The target is a leucine-rich repeat domain-containing protein from Gammaproteobacteria.

Target sequence: MGDVLVFKLREQAGYFDATKFGDSELLKVPDDVVSLSLENAAITDVGISNLPFLYKVRCIDLDSTLITDKSIEVITEFKTLEELWIEDVKITDYGFKLLALLPKLKYVSLWDTEVSDEAYYYVKESLPHLTLEG

Starting minibinder: DLKQLYGLKKEIFNESQALNEEAKRISPEEFAERLEAIKKKVEEFEKRLNEMEFEGDKKARIEVSLDNMQQILRYFERVLAEARKAAQ

Modelled complex:
């Protein structure tokens, strides 16, 4: 059961469902969240900048949101992060390479993004245990 | 192409998530029927993947998705088997 990643996000202790939140509502996310879902939420970099510091977050799902590299700059402040879902988002090699700053990162899904092979190898070299999907 | 593969991946994962959430509320027969539909989509995903050409590690990255799908199918087979055993 530990290998069913899609279901694990919603079954984790400390899960918070923000999939119907907009930018201003992200101010309400508890700072003690462990697993945060924003999948398909109509949020931008402004919304991500509204997040409190998530001092024990382990998983964030940002699939199909309106974020850019600026949101990744914020996300890299959360050094506890282990899993990141960024499918179908507008990030570049610059934003993707910033993920090398996350020392505990173990899994990223980047399906349907414009990340180059060069950026992929850069991050993989920095985080050799990282699993990359997509 | 990769866009079509991503579309199929999303269908598979969304249908799998729905099946998992509804598993306790549906009959083993309905569960099996929906599982078979997901299996057919995973077979199509694998077929398309094997027909495509990739450079570098790209194929391995896509194969992570297939591995996850196969793990989901194995989990659902166990759920179905337990549900059928409980119904005897």
């Amino acid at each position: 059961m530990g290998d069913v990643l899609v279901f694990k996000l919603r079954e984790q202790a400390g899960y918070f469902d923000a999939t119907k939140f907009g930018d201003s509502e992200l101010l309400k996310v508890p700072d003690d969240v462990v697993s945060l879902s924003l999948e398909n939420a109509a949020i931008t970099d402004v919304g991500i900048s509204n997040l409190p510091f998530l001092y024990k977050v382990r998983c964030i799902d940002l699939d199909s949101t309106l974020i850019t590299d600026k949101s990744i700059e914020v996300i890299t402040e959360f050094k506890t992060l282990e899993e990141l879902w960024i499918e179908d988002v507008k990030i570049t090699d610059y934003g993707f390479k910033l993920l090398a700053l996350l020392p505990k990162l173990k899994y990223v899904s980047l399906w349907d993004t414009e990340v180059s092979d060069e950026a992929y190898y850069y991050v993989k070299e920095s985080l050799p245990h990282l699993t990359l999907e997509g | 192409d990769l866009k079509q593969l991503y579309g199929l991946k999303k269908e598979i994962f969304n249908e799998s998530q729905a099946l998992n959430e509804e598993a306790k509320r549906i009959s083993p027969e309905e569960f099996a029927e929906r599982l078979e539909a997901i299996k057919k989509k995973v077979e199509e995903f694998e077929k398309r993947l094997n027909e495509m050409e990739f450079e570098g590690d790209k194929k391995a990255r896509i194969e992570v998705s297939l591995d996850n799908m196969q793990q989901i199918l194995r989990y659902f087979e166990r759920v179905l088997a337990e549900a059928r055993k409980a119904a005897q």

Nothing here was tested at the bench: all structures and effects on binding are computed predictions.

## Trial 1: F13R

F13R, in the binder's first helix, leaves the ranking about level. The phenylalanine has no steady target contact, whereas arginine forms salt bridges with target E39, D61 and D63. Binder D57 also loses a backbone hydrogen bond to target Y121. The new charge pairs bring no net benefit, and the starting sequence remains the working design.

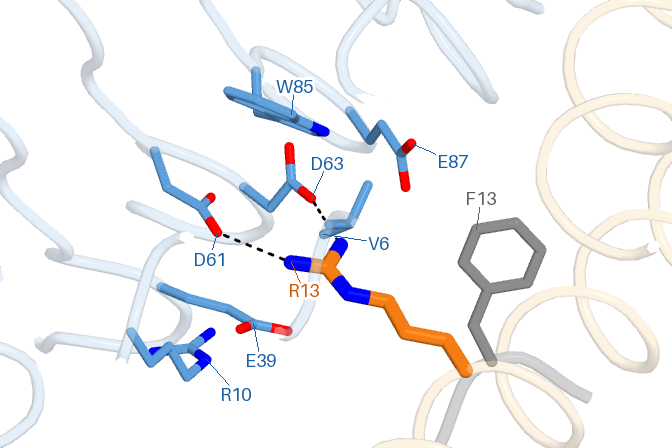
F13R near target E39, D61 and D63, with the old side chain gray, the new one orange and target residues blue. Throughout, dashed lines are the polar contacts of just the one model drawn; the text follows the consensus of the predictions, so the two can differ.

## Trial 2: F45H and R61L

Together, F45H in helix 2 and R61L in helix 3 rank far lower, and the binder can no longer be placed reliably. F45 normally rests against target W111. R61 pairs with target D117, contacts Y120 and hydrogen-bonds to the backbone of G134. Leucine cannot supply those polar side-chain interactions, but either mutation could be responsible. Both are dropped.

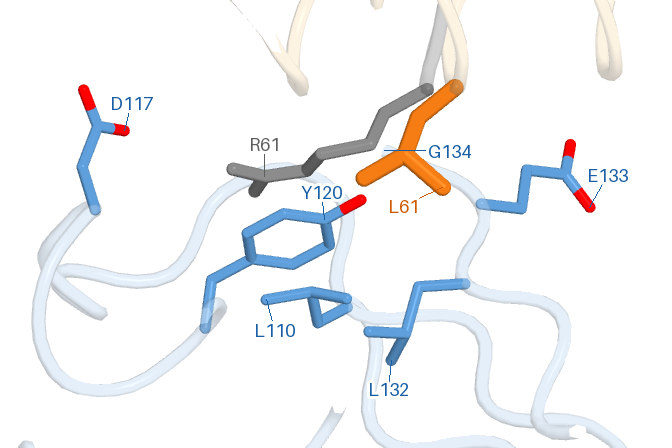
R61L on the working design's pose, with target D117, Y120 and G134.

## Trial 3: K58L

K58L, in helix 3, brings a large predicted loss and an uncertain binding mode. The lysine only grazes target G134, so its contacts do not explain the drop. Its positive charge may matter beside this acidic target, and it stays.

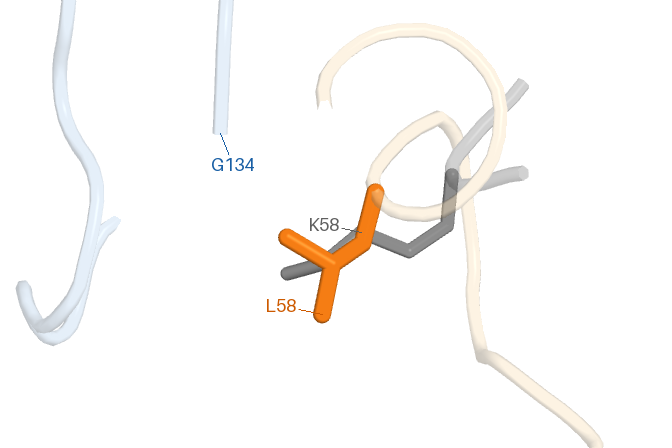
K58L on the working design's pose, with target G134.

## Trial 4: E21Q and V64D

The pair E21Q and V64D ranks about the same and is not kept. In helix 1, either residue at position 21 just brushes target R10. In helix 3, V64 lies against target T131 and E133, while aspartate instead hydrogen-bonds to Y120 and forms a salt bridge with K124. Binder F13 gains packing and D57 loses its hold on target Y120, so the changes may offset one another.

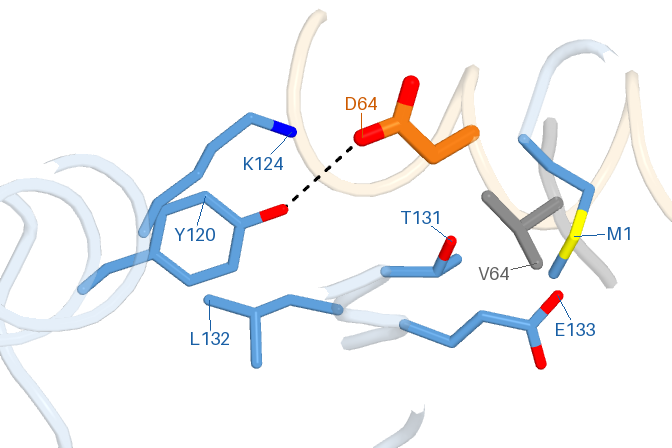
V64D among target Y120, K124, T131 and E133.

## Trial 5: N68D

N68D is expected to reduce affinity sharply, and no dependable pose emerges. From helix 3, N68 hydrogen-bonds to target E133. Aspartate has nearly the same shape but would bring a negative charge up to that carboxylate, making repulsion the likely cause. The mutation is discarded.

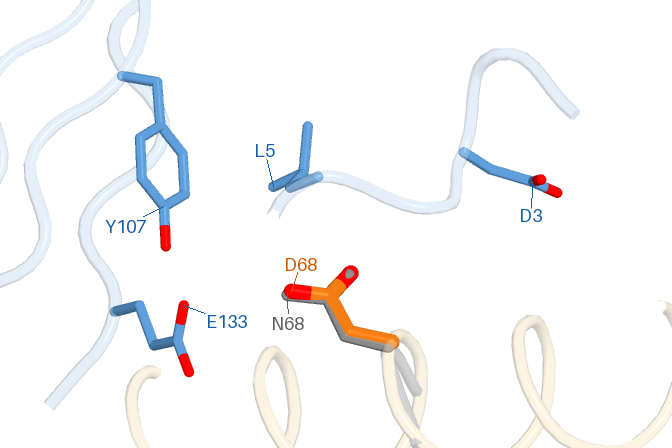
N68D on the working design's pose, near target D3 and E133.

## Trial 6: Y6M and N68I

With Y6M and N68I, the ranking hardly moves. In helix 1, methionine preserves the tyrosine's packing on target E87 and W111 but loses its hydrogen bond to E87 and its contacts with D88 and D112. I68 packs against target E133 in place of hydrogen-bonding to it. Binder K3 and K10 gain salt bridges, while D57 loses contacts. One mutation could be masking the other, and neither is carried forward.

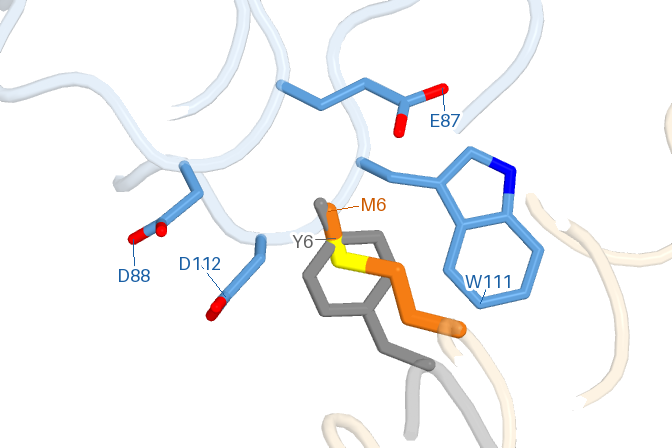
Y6M beside target E87, D88, W111 and D112.

## Trial 7: N68V

N68V ranks higher and enters the working design. Valine replaces the hydrogen bond to target E133 with packing, and binder F13 settles against target W85, although D57 loses hydrogen bonds to Y120 and Y121. Taken with the aspartate and isoleucine variants, this suggests that position 68 needs no hydrogen bond and suits a compact, uncharged side chain.

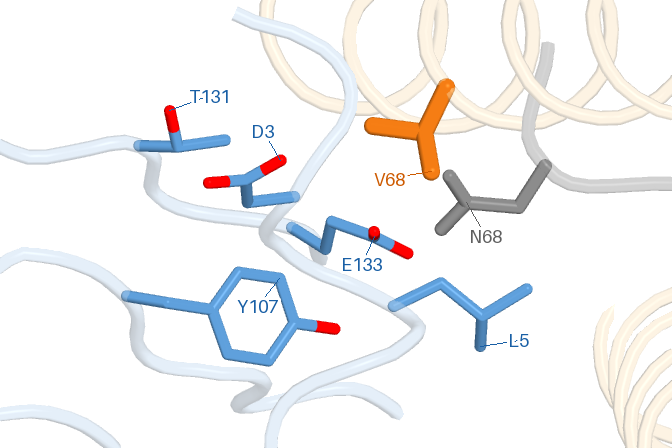
N68V near target L5, Y107 and E133.

## Trial 8: R61V

On its own, R61V ranks far worse and leaves the pose unresolved. In the working design, the arginine forms a salt bridge with target D117, packs against Y120 and G134, and hydrogen-bonds to the backbone of V115 and G134. Valine has neither the reach nor the polar groups for this network, which appears to anchor helix 3. R61 is retained.

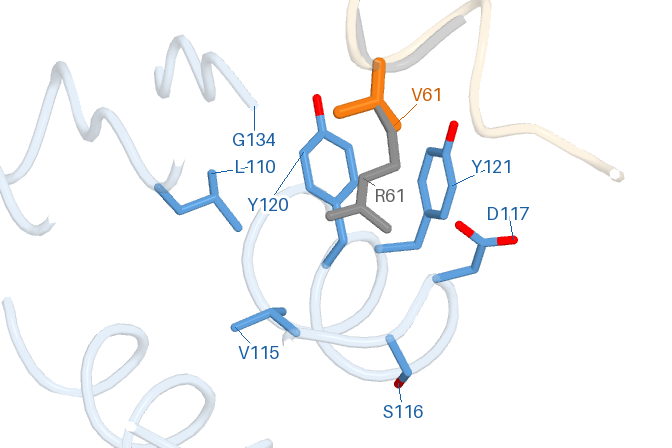
R61V on the working design's pose, with target V115, D117, Y120 and G134.

## Trial 9: Y6H and F13H

Combining Y6H and F13H gives a predicted loss, so both are set aside. H6 keeps the tyrosine's contacts with target E87, W111 and D112 and adds a hydrogen bond to D112. H13, however, makes no steady contact where phenylalanine packs on target W85 and E133. That lost packing is a plausible cause, though the mutations are not separated.

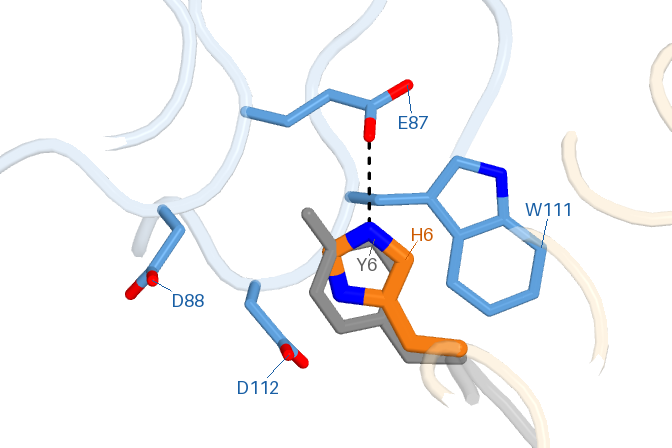
Y6H beside target E87, W111 and D112.

## Trial 10: D57N

D57N, in the loop before helix 3, is expected to enhance affinity and is adopted. Asparagine keeps the backbone hydrogen bond with target D117 and the packing on Y121, but not the hydrogen bond to Y121. Binder S16 and R61 gain contacts with target F7 and Y121, respectively. Removing a negative charge close to D117 may be what helps.

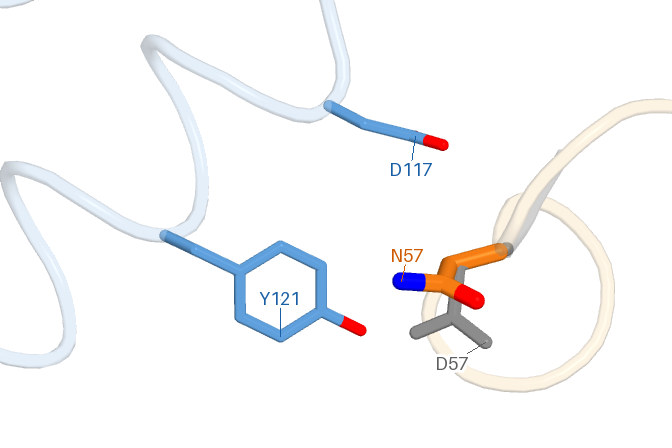
D57N with target D117 and Y121.

## Trial 11: K9Y and I72K

The design with K9Y and I72K ranks better, and both mutations join the working design. In helix 1, tyrosine exchanges the lysine's salt bridge with target E87 for a hydrogen bond and still packs on W111, a fitting partner for an aromatic ring. In helix 3, K72 preserves the isoleucine's contact with target F7 while adding packing on V6 and a hydrogen bond to its backbone. The gain cannot be assigned to either mutation alone.

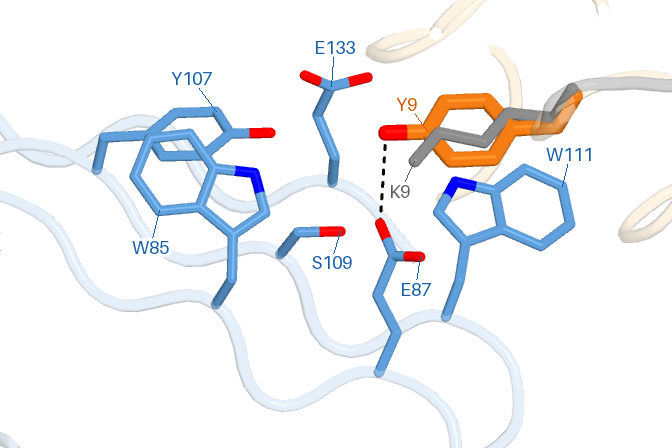
K9Y among target W85, E87, W111 and E133.

## Trial 12: N20H and K72T

N20H with K72T produces no clear change in rank and is not adopted. In helix 1, histidine contacts target F7 just as asparagine does. T72 also touches F7 but loses both interactions with target V6. Binder F13 and V68 now pack on V6, and Y75 on F7, possibly compensating. The lysine's hydrogen bond therefore seems dispensable in this combination.

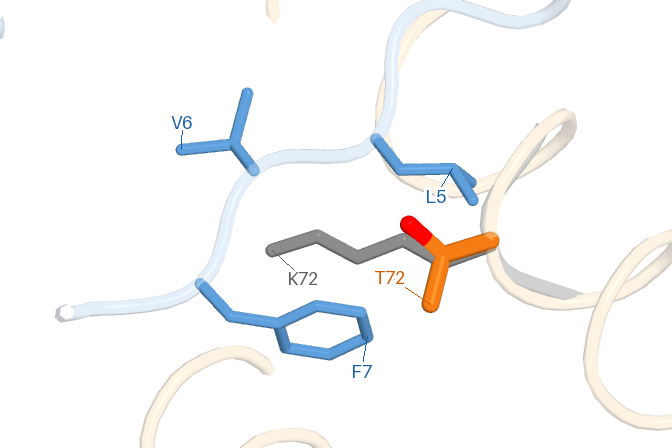
K72T beside target L5, V6 and F7.

## Trial 13: K39E

The charge reversal K39E, in helix 2, is neutral in the ranking. Neither side chain makes a steady contact with the target, which probably explains why an added acid is tolerated here. The working design keeps K39.

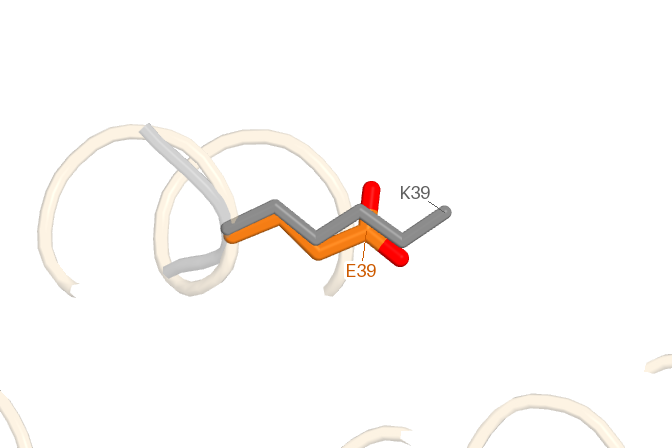
K39E, with no target residue close enough to be drawn.

## Trial 14: N20A and Y75F

N20A and Y75F together rank on a par with the working design, which stays unchanged. Alanine still reaches target F7, and in helix 3 phenylalanine packs on target L5 as tyrosine does. These nonpolar contacts appear to need neither the amide nor the hydroxyl.

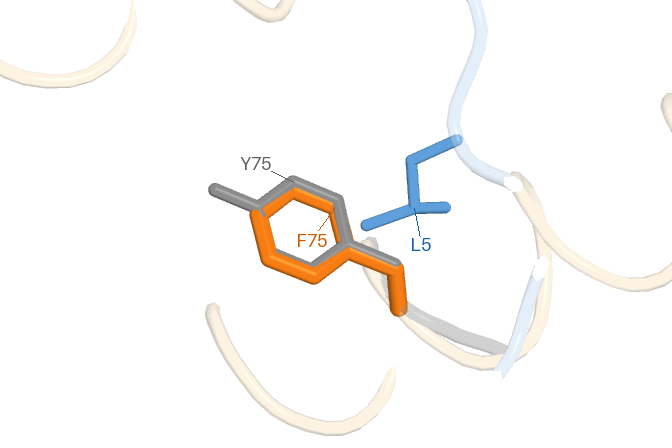
Y75F against target L5.

## Trial 15: F76Y

Predicted affinity is essentially unchanged by F76Y, in helix 3. Either ring packs against target F7, and the added hydroxyl finds no partner on the target. F76 remains.

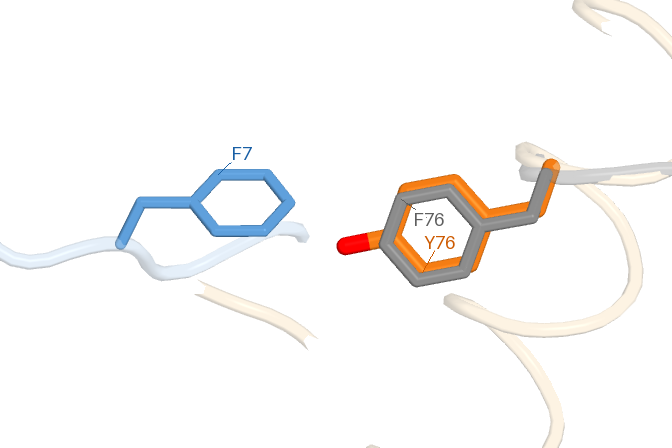
F76Y against target F7.

## Trial 16: Y6F and R61K

Although chemically conservative, Y6F and R61K together cause a large predicted loss and are rejected. F6 still contacts target W111 and D112 but loses E87. K61 keeps the salt bridge with target D117 and the packing on Y120, yet loses the hydrogen bonds to the V115 and G134 backbone. Binder N57 and I62 also lose contacts nearby.

The Y6M variant gave up the E87 hydrogen bond without an overall penalty, so R61K is the likelier cause, though it is not isolated. Lysine's single amine may be unable to span the partners that arginine's broad guanidinium group holds.

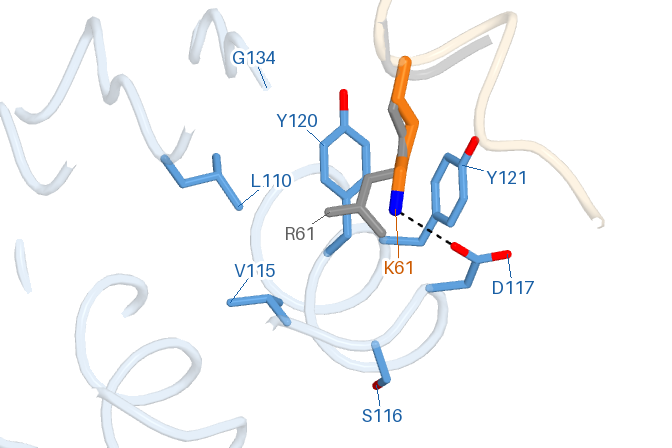
R61K among target V115, D117, Y120 and G134.

## Trial 17: S16I

S16I, in helix 1, ranks much the same and is left out. Isoleucine packs on target F7, which serine only skims. Binder Y75 also gains contact with F7, but F76 loses it and K72 stops packing on target V6. The extra bulk seems to redistribute contacts without improving the fit.

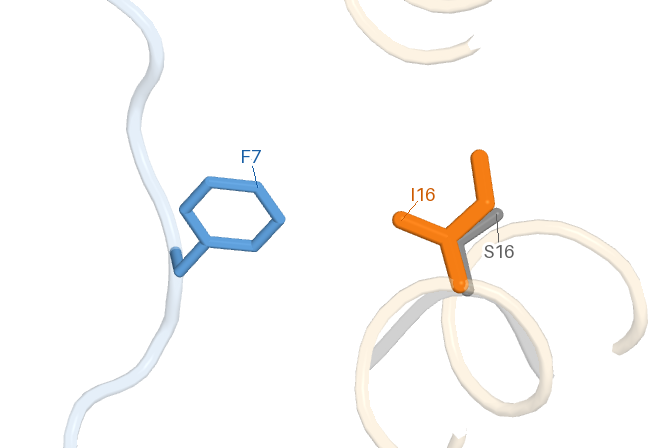
S16I beside target F7.

## What the target wants

The best design carries K9Y, D57N, N68V and I72K. It ranks far higher than the start and has a confidently predicted interface.

Final sequence: DLKQLYGLYKEIFNESQALNEEAKRISPEEFAERLEAIKKKVEEFEKRLNEMEFEGNKKARIEVSLDVMQQKLRYFERVLAEARKAAQ

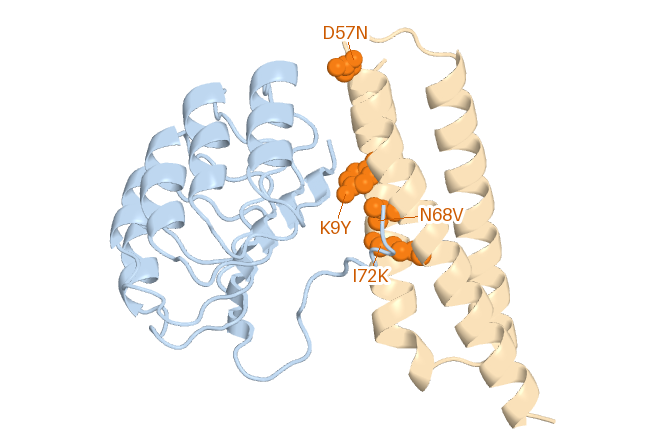
The final complex, with the target pale blue, the binder pale orange and side chains that differ from the start as orange spheres.

The predictions favor arginine at binder position 61, where it joins target D117 to the backbone of V115 and G134. Every variant that replaces it ranks far lower. Nearby, they favor lysine over leucine at 58 and neutral asparagine over aspartate at 57. At 68, facing target E133, compact nonpolar valine is preferred.

Target W111 is surrounded by binder L5, Y6, Y9, F45, I62 and S65. The modelled interface uses mostly aromatic and aliphatic side chains here, with both tyrosines hydrogen-bonding to target E87, and F13 packing on neighboring W85. Y9 is supported only jointly with K72.

The patch around target L5, V6 and F7 is more permissive. It accepts varied side chains at binder positions 16, 20 and 72, and either phenylalanine or tyrosine at 75 and 76.

The predictions argue against shortening R61, removing the charge at 58, or placing acids next to target D117 and E133. They also show that extra salt bridges or added bulk need not raise a design's rank.